Shaping a minibinder for an integron gene cassette protein

The starting design is a 63-residue minibinder that rests its first and third helices against a bacterial integron gene cassette protein. All structures and outcomes here are computed predictions, and none has been measured.

Target sequence: MKDLLFVYVDVDDTLVEKTDEGDRPKPAVVRHVCELHKQGALLYCWSTGGEDHARATAQKLGIEGCFAGFLHKPHIFIDDQSAAEWPGFLHVRPDELQTFEDYRREVEKRAE

Starting binder: QSIYRKFSRQLVEELIRLGEAGDPEIVRKAKAILASRDLDSMEIYMALVDLKDDYLAAARRAQ

On the binder's first helix, Ile3, Tyr4 and Phe7 gather around the target's Pro25. Tyr4 also meets target Leu61, while Lys6 and Phe7 reach the stretch from target Glu21 to Arg24. On the third helix, Tyr45, Met46 and Val49 surround target Pro27, and Asp50 forms a salt bridge with target Arg31. Each mutant is built from, and compared with, the best design so far, called the incumbent. Substitutions are always in the binder.

Q: What happens with Tyr4 to His and Lys6 to Arg together?

A: The modelled interaction gets much weaker. Tyr4 lies against target Pro25 and Leu61 and hydrogen-bonds to the Leu61 backbone, while Lys6 bonds to the backbone of target Glu21. The mutant has no reliable placement, and this pair alone cannot show which substitution is responsible.

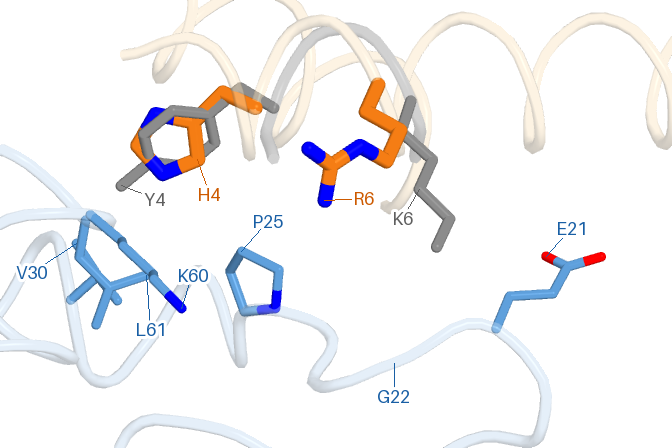
Tyr4 to His and Lys6 to Arg near target Glu21, Pro25 and Leu61, with old side chains in gray, new ones in orange and target residues in blue. These views use one predicted model apiece and draw its polar contacts as dashes; the text counts only contacts that most of the models share.

Q: How does Tyr45 to Lys fare?

A: It is predicted to impair binding severely. Tyr45 covers target Pro25 and Pro27 and hydrogen-bonds to the Pro25 backbone. With lysine, no convincing complex emerges, perhaps because a charged tip is poorly suited to nonpolar proline rings.

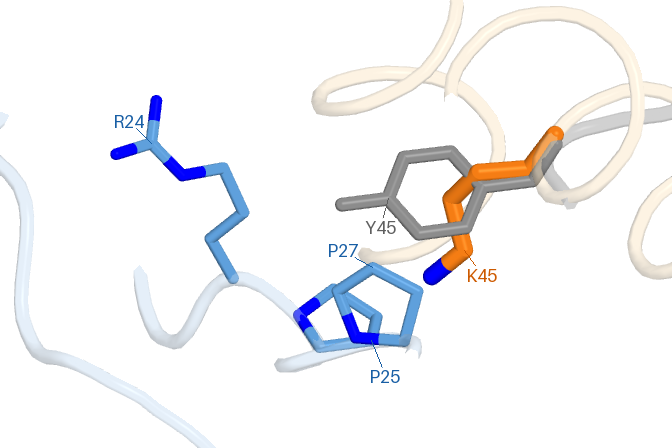
Tyr45 to Lys, overlaid on the earlier design's pose, beside target Arg24, Pro25 and Pro27.

Q: What does Tyr4 to Thr do?

A: This is expected to hurt badly, and the binder's position becomes uncertain. Threonine keeps a hydroxyl, but is probably too short to reach the backbone of target Leu61 or fill the space beside Pro25.

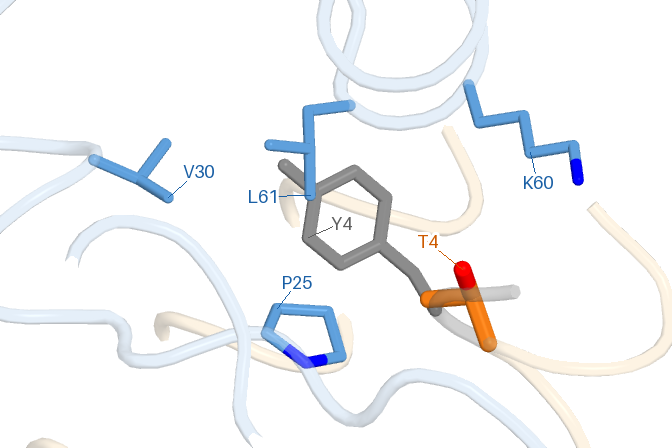
Tyr4 to Thr among target Pro25, Val30, Lys60 and Leu61.

Q: And Asp50 to Glu?

A: The modelled interaction gets weaker. Both acids form the salt bridge with target Arg31, so the contacts do not explain the loss. The longer, more flexible glutamate may simply fit less well.

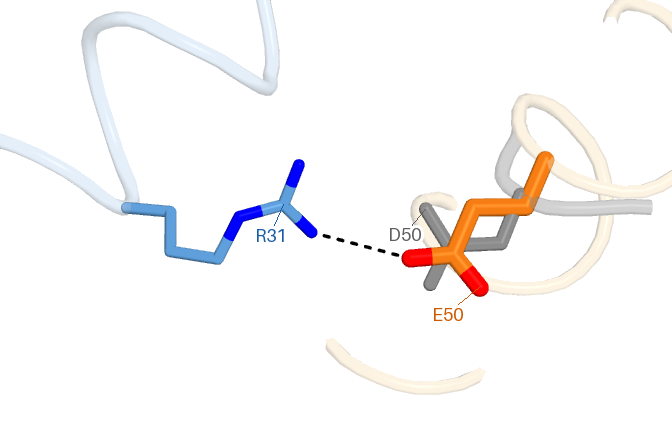
Asp50 to Glu opposite target Arg31.

Q: What comes of Phe7 to Tyr?

A: Predicted binding is about unchanged, and the incumbent stays. The new ring still lies along target Asp23, Arg24 and Pro25, although both it and binder Lys6 lose their packing against target Glu21. The added hydroxyl finds no hydrogen bond with the target.

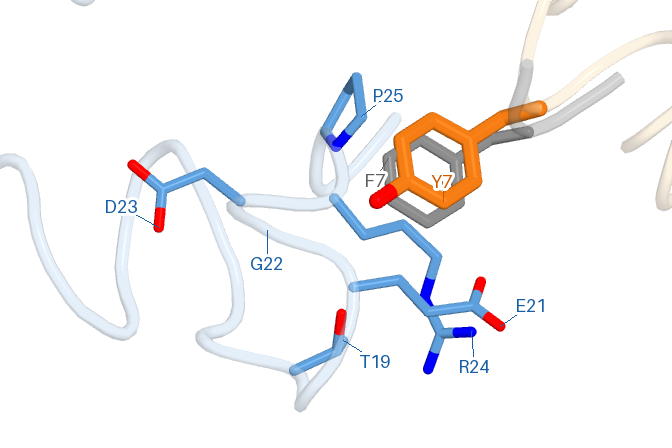
Phe7 to Tyr beside target Thr19 and the stretch from Glu21 to Pro25.

Q: How about Gln1 to Met with Tyr45 to Gln?

A: The pair is predicted to impair binding greatly, leaving no dependable pose. Gln1 only grazes target Lys60, whereas Tyr45 covers both target prolines. A polar replacement for that ring is the likelier cause, echoing the lysine mutant, but neither substitution is tested alone.

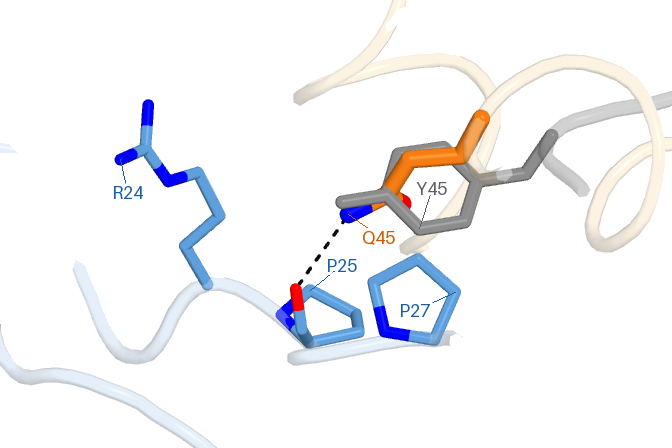
Tyr45 to Gln near target Arg24, Pro25 and Pro27.

Q: What follows from Tyr4 to Val?

A: The modelled interaction gets far weaker, again without a trustworthy placement. Valine is nonpolar where threonine is polar, yet they fare alike. This suggests that the site at target Pro25 and Leu61 needs tyrosine's size, its backbone hydrogen bond, or both.

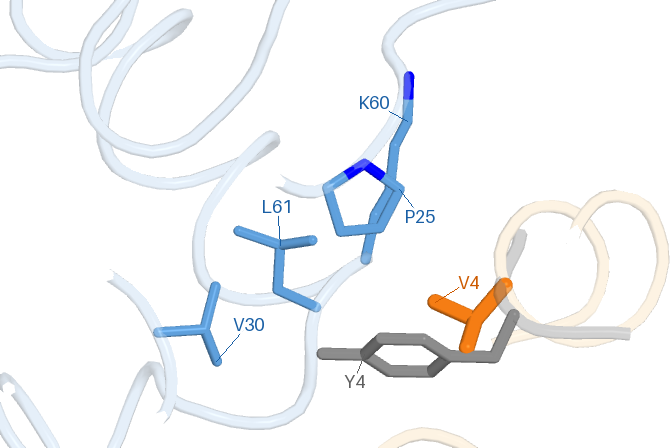
Tyr4 to Val among target Pro25, Val30, Lys60 and Leu61.

Q: What about Tyr45 to Leu with Asp50 to Glu?

A: Together they are expected to hurt. Leu45 still touches target Pro25 and Pro27 but cannot make the hydrogen bond, and Glu50 has no lasting partner. Nearby, binder Met42 takes over contact with target Val30 from Met46. Since Glu50 is already unfavorable alone, the loss cannot be pinned on leucine.

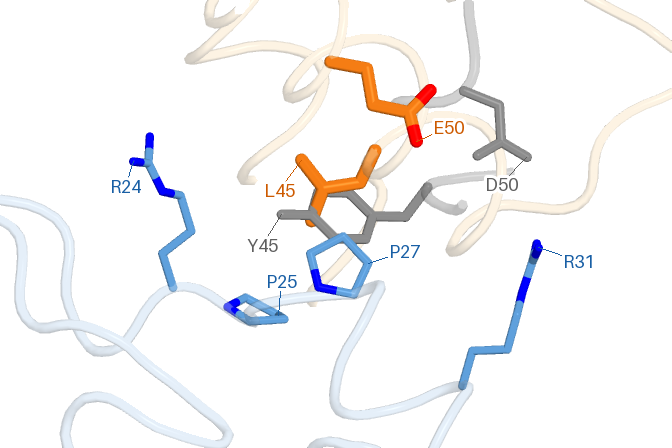
Tyr45 to Leu and Asp50 to Glu with target Arg24, Pro25, Pro27 and Arg31.

Q: What is the effect of Met42 to Thr?

A: It is predicted to impair binding. Met42, on the third helix, just brushes target Leu61 and Ile63, and threonine makes no consistent contact. Even light coverage of this nonpolar patch may be worth something.

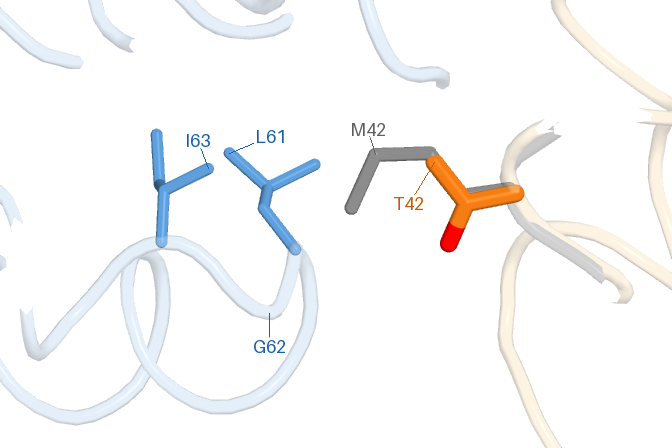
Met42 to Thr near target Leu61, Gly62 and Ile63.

Q: Where does Lys6 to Gln lead?

A: The modelled interaction holds about level, and the substitution is not kept. Glutamine preserves the hydrogen bond to the backbone of target Glu21 while losing the packing there. A positive charge seems unnecessary, despite the acidic neighbor.

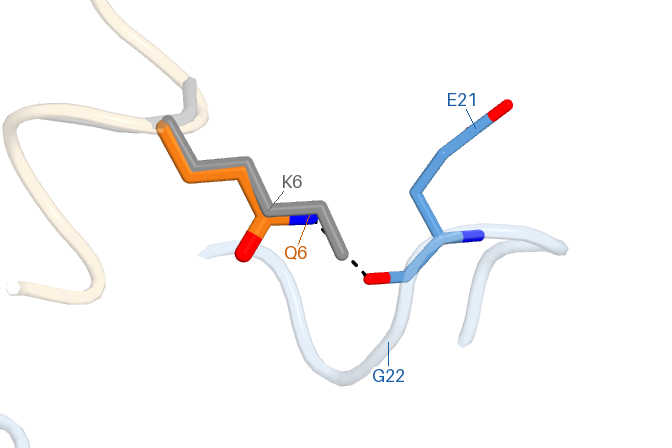
Lys6 to Gln beside target Glu21 and Gly22.

Q: How does Tyr45 to Met turn out?

A: It is expected to make little difference, so Tyr45 stays. Methionine gives up target Pro25, hydrogen bond included, but keeps Pro27. Binder Ile3 gains target Asp23 and Leu61, and Phe7 trades Asp23 for Pro27. Given the lysine result, nonpolar cover appears to matter more here than the hydrogen bond.

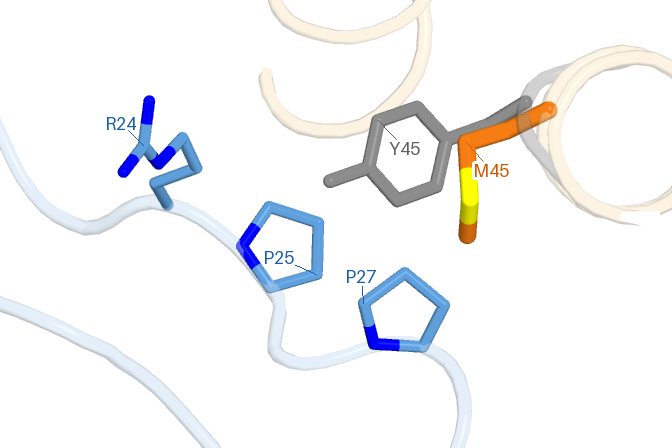
Tyr45 to Met near target Arg24, Pro25 and Pro27.

Q: What happens with Phe7 to Trp?

A: The modelled interaction gets stronger, and this mutant becomes the incumbent. Tryptophan keeps the contacts with target Glu21, Asp23, Arg24 and Pro25 and adds a hydrogen bond to the Asp23 backbone. Binder Ile3 also gains target Lys60, while Lys6 loses packing against Glu21. The indole probably suits this site by combining a broad face with an NH donor placed where tyrosine's hydroxyl is not.

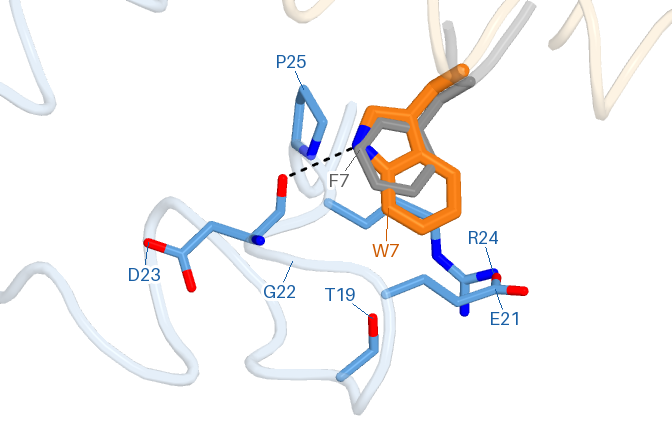
Phe7 to Trp beside target Thr19 and the stretch from Glu21 to Pro25.

Q: And Gln10 to Asp?

A: This is expected to hurt a great deal, and the binder can no longer be placed with confidence. Gln10, on the first helix, only skims target Glu21, so lost contact explains little. Repulsion between the two acids is plausible, as is aspartate's poor fit within a helix.

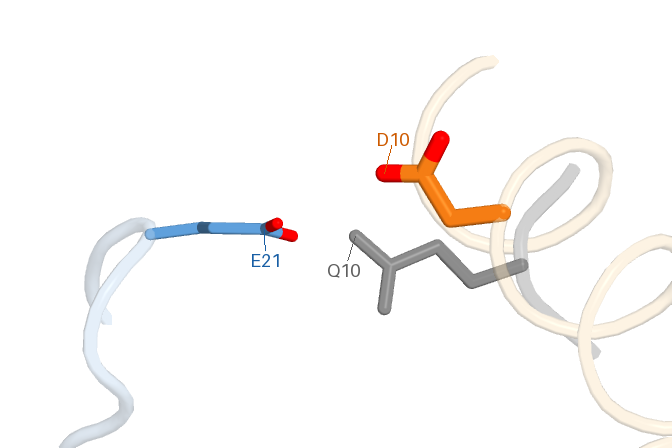
Gln10 to Asp near target Glu21.

Q: What comes of Trp7 to Gln with Met42 to Val?

A: The modelled interaction gets much weaker. The binder adopts a different pose, in which Gln7 has no stable target contact and Val42 meets target Pro25, Pro27, Val30 and Arg31. Losing tryptophan's ring and hydrogen bond is the natural suspect, though the two effects cannot be separated.

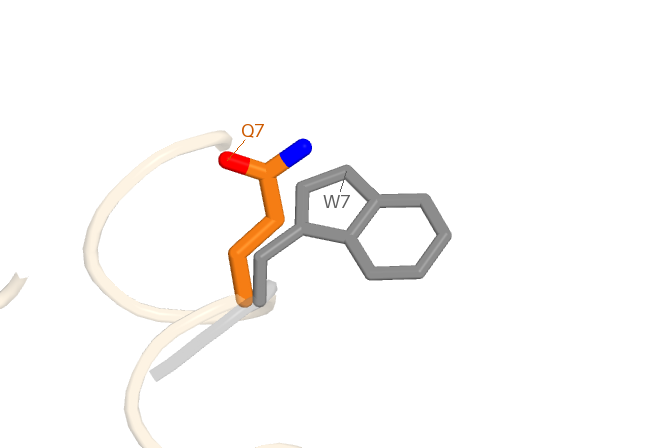
Trp7 to Gln, with the old binder overlaid on the new pose and no target residue near enough to draw.

Q: How do Lys6 to His and Met46 to Leu fare together?

A: They are predicted to improve binding, and both join Trp7 in the incumbent. His6 loses the backbone hydrogen bond and is left at the fringe of target Glu21. Leu46 keeps target Pro27 and Arg31 but releases Val30. Binder Met42 gains target Cys34, while Ile3 loses Lys60. The third helix may seat better, but the contacts give no clear reason, and neither substitution can claim the gain alone.

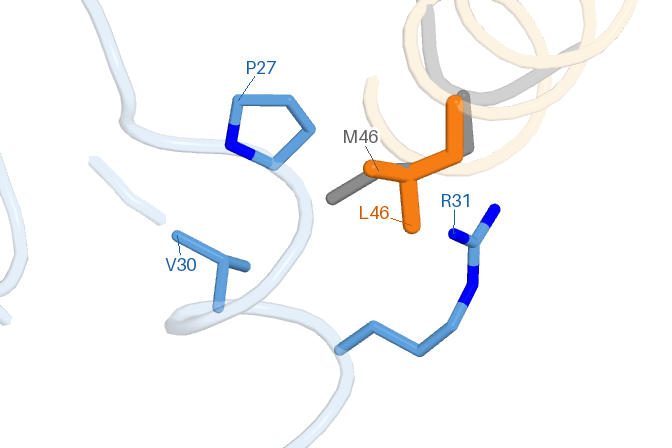
Met46 to Leu against target Pro27, Val30 and Arg31.

Q: What does Val49 to Ser do?

A: It is expected to help, and Ser49 is carried forward. Serine touches target Pro27 as valine does, with no new hydrogen bond to the target, and distant binder Gln1 now meets target Gly62. The smaller side chain may let the binder settle differently, though the contacts leave this open.

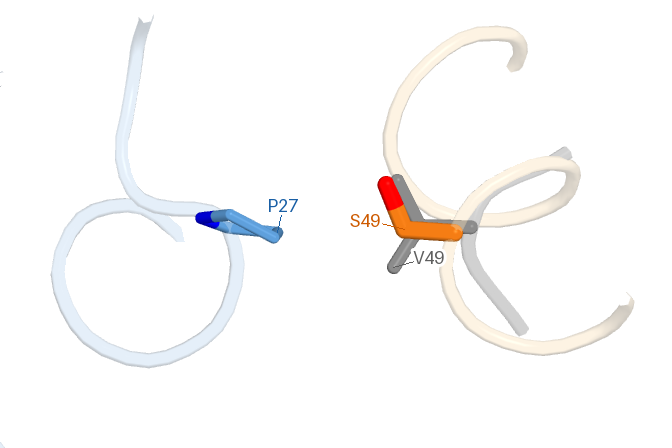
Val49 to Ser beside target Pro27.

Q: What about Met42 to Trp?

A: The modelled interaction gets weaker, so Met42 stays. Methionine sits against target Val30 and Cys34, whereas tryptophan leaves Cys34 for Pro27, Val30 and Arg31. Binder Leu46 loses Pro27 and Gln1 loses Gly62. New contacts elsewhere, including a salt bridge from binder Glu14 to target Arg24, do not compensate. The bulky ring probably disturbs its neighbors' fit.

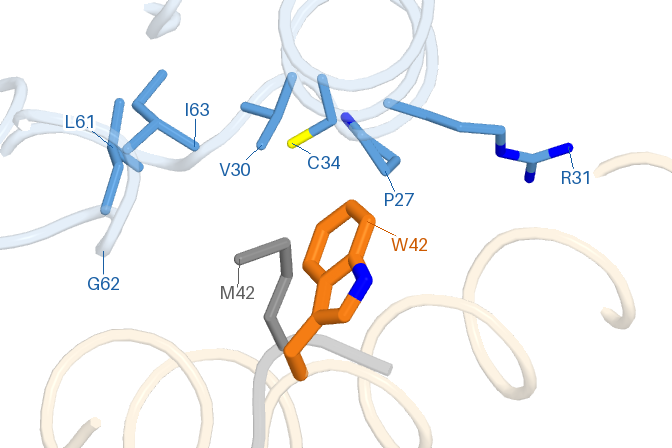
Met42 to Trp among target Pro27, Val30, Arg31, Cys34, Leu61 and Ile63.

The best design overall carries Lys6 to His, Phe7 to Trp, Met46 to Leu and Val49 to Ser. Its interface is confidently modelled, and it is predicted to bind far better than the start.

Final binder: QSIYRHWSRQLVEELIRLGEAGDPEIVRKAKAILASRDLDSMEIYLALSDLKDDYLAAARRAQ

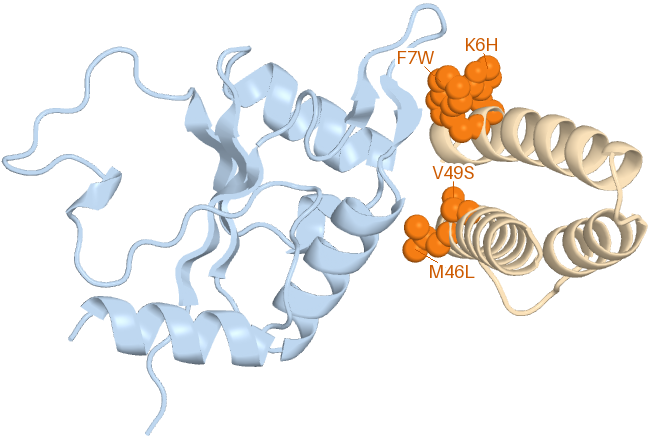
The final complex, with the target in pale blue, the binder in pale orange and side chains that differ from the start as orange spheres.

The predictions favor a binder that encloses the target's Pro25 and Pro27 and hydrogen-bonds to nearby backbone. On the first helix, they favor Tyr4 reaching target Leu61 and Trp7 lying along Glu21 to Pro25 and bonding to Asp23, with Ile3 adding cover on Pro25. Position 6 appears more forgiving.

On the third helix, position 45 seems to need a sizeable, largely nonpolar side chain such as tyrosine or methionine. The predictions also favor flexible Met42 against target Val30 and Cys34, small Ser49 beside Pro27, and Asp50 paired with Arg31. Leu46 is supported only in combination with His6.

They weigh against short side chains at binder position 4, aspartate at 10, threonine or tryptophan at 42, lysine and probably glutamine at 45, and lengthening the acid at 50.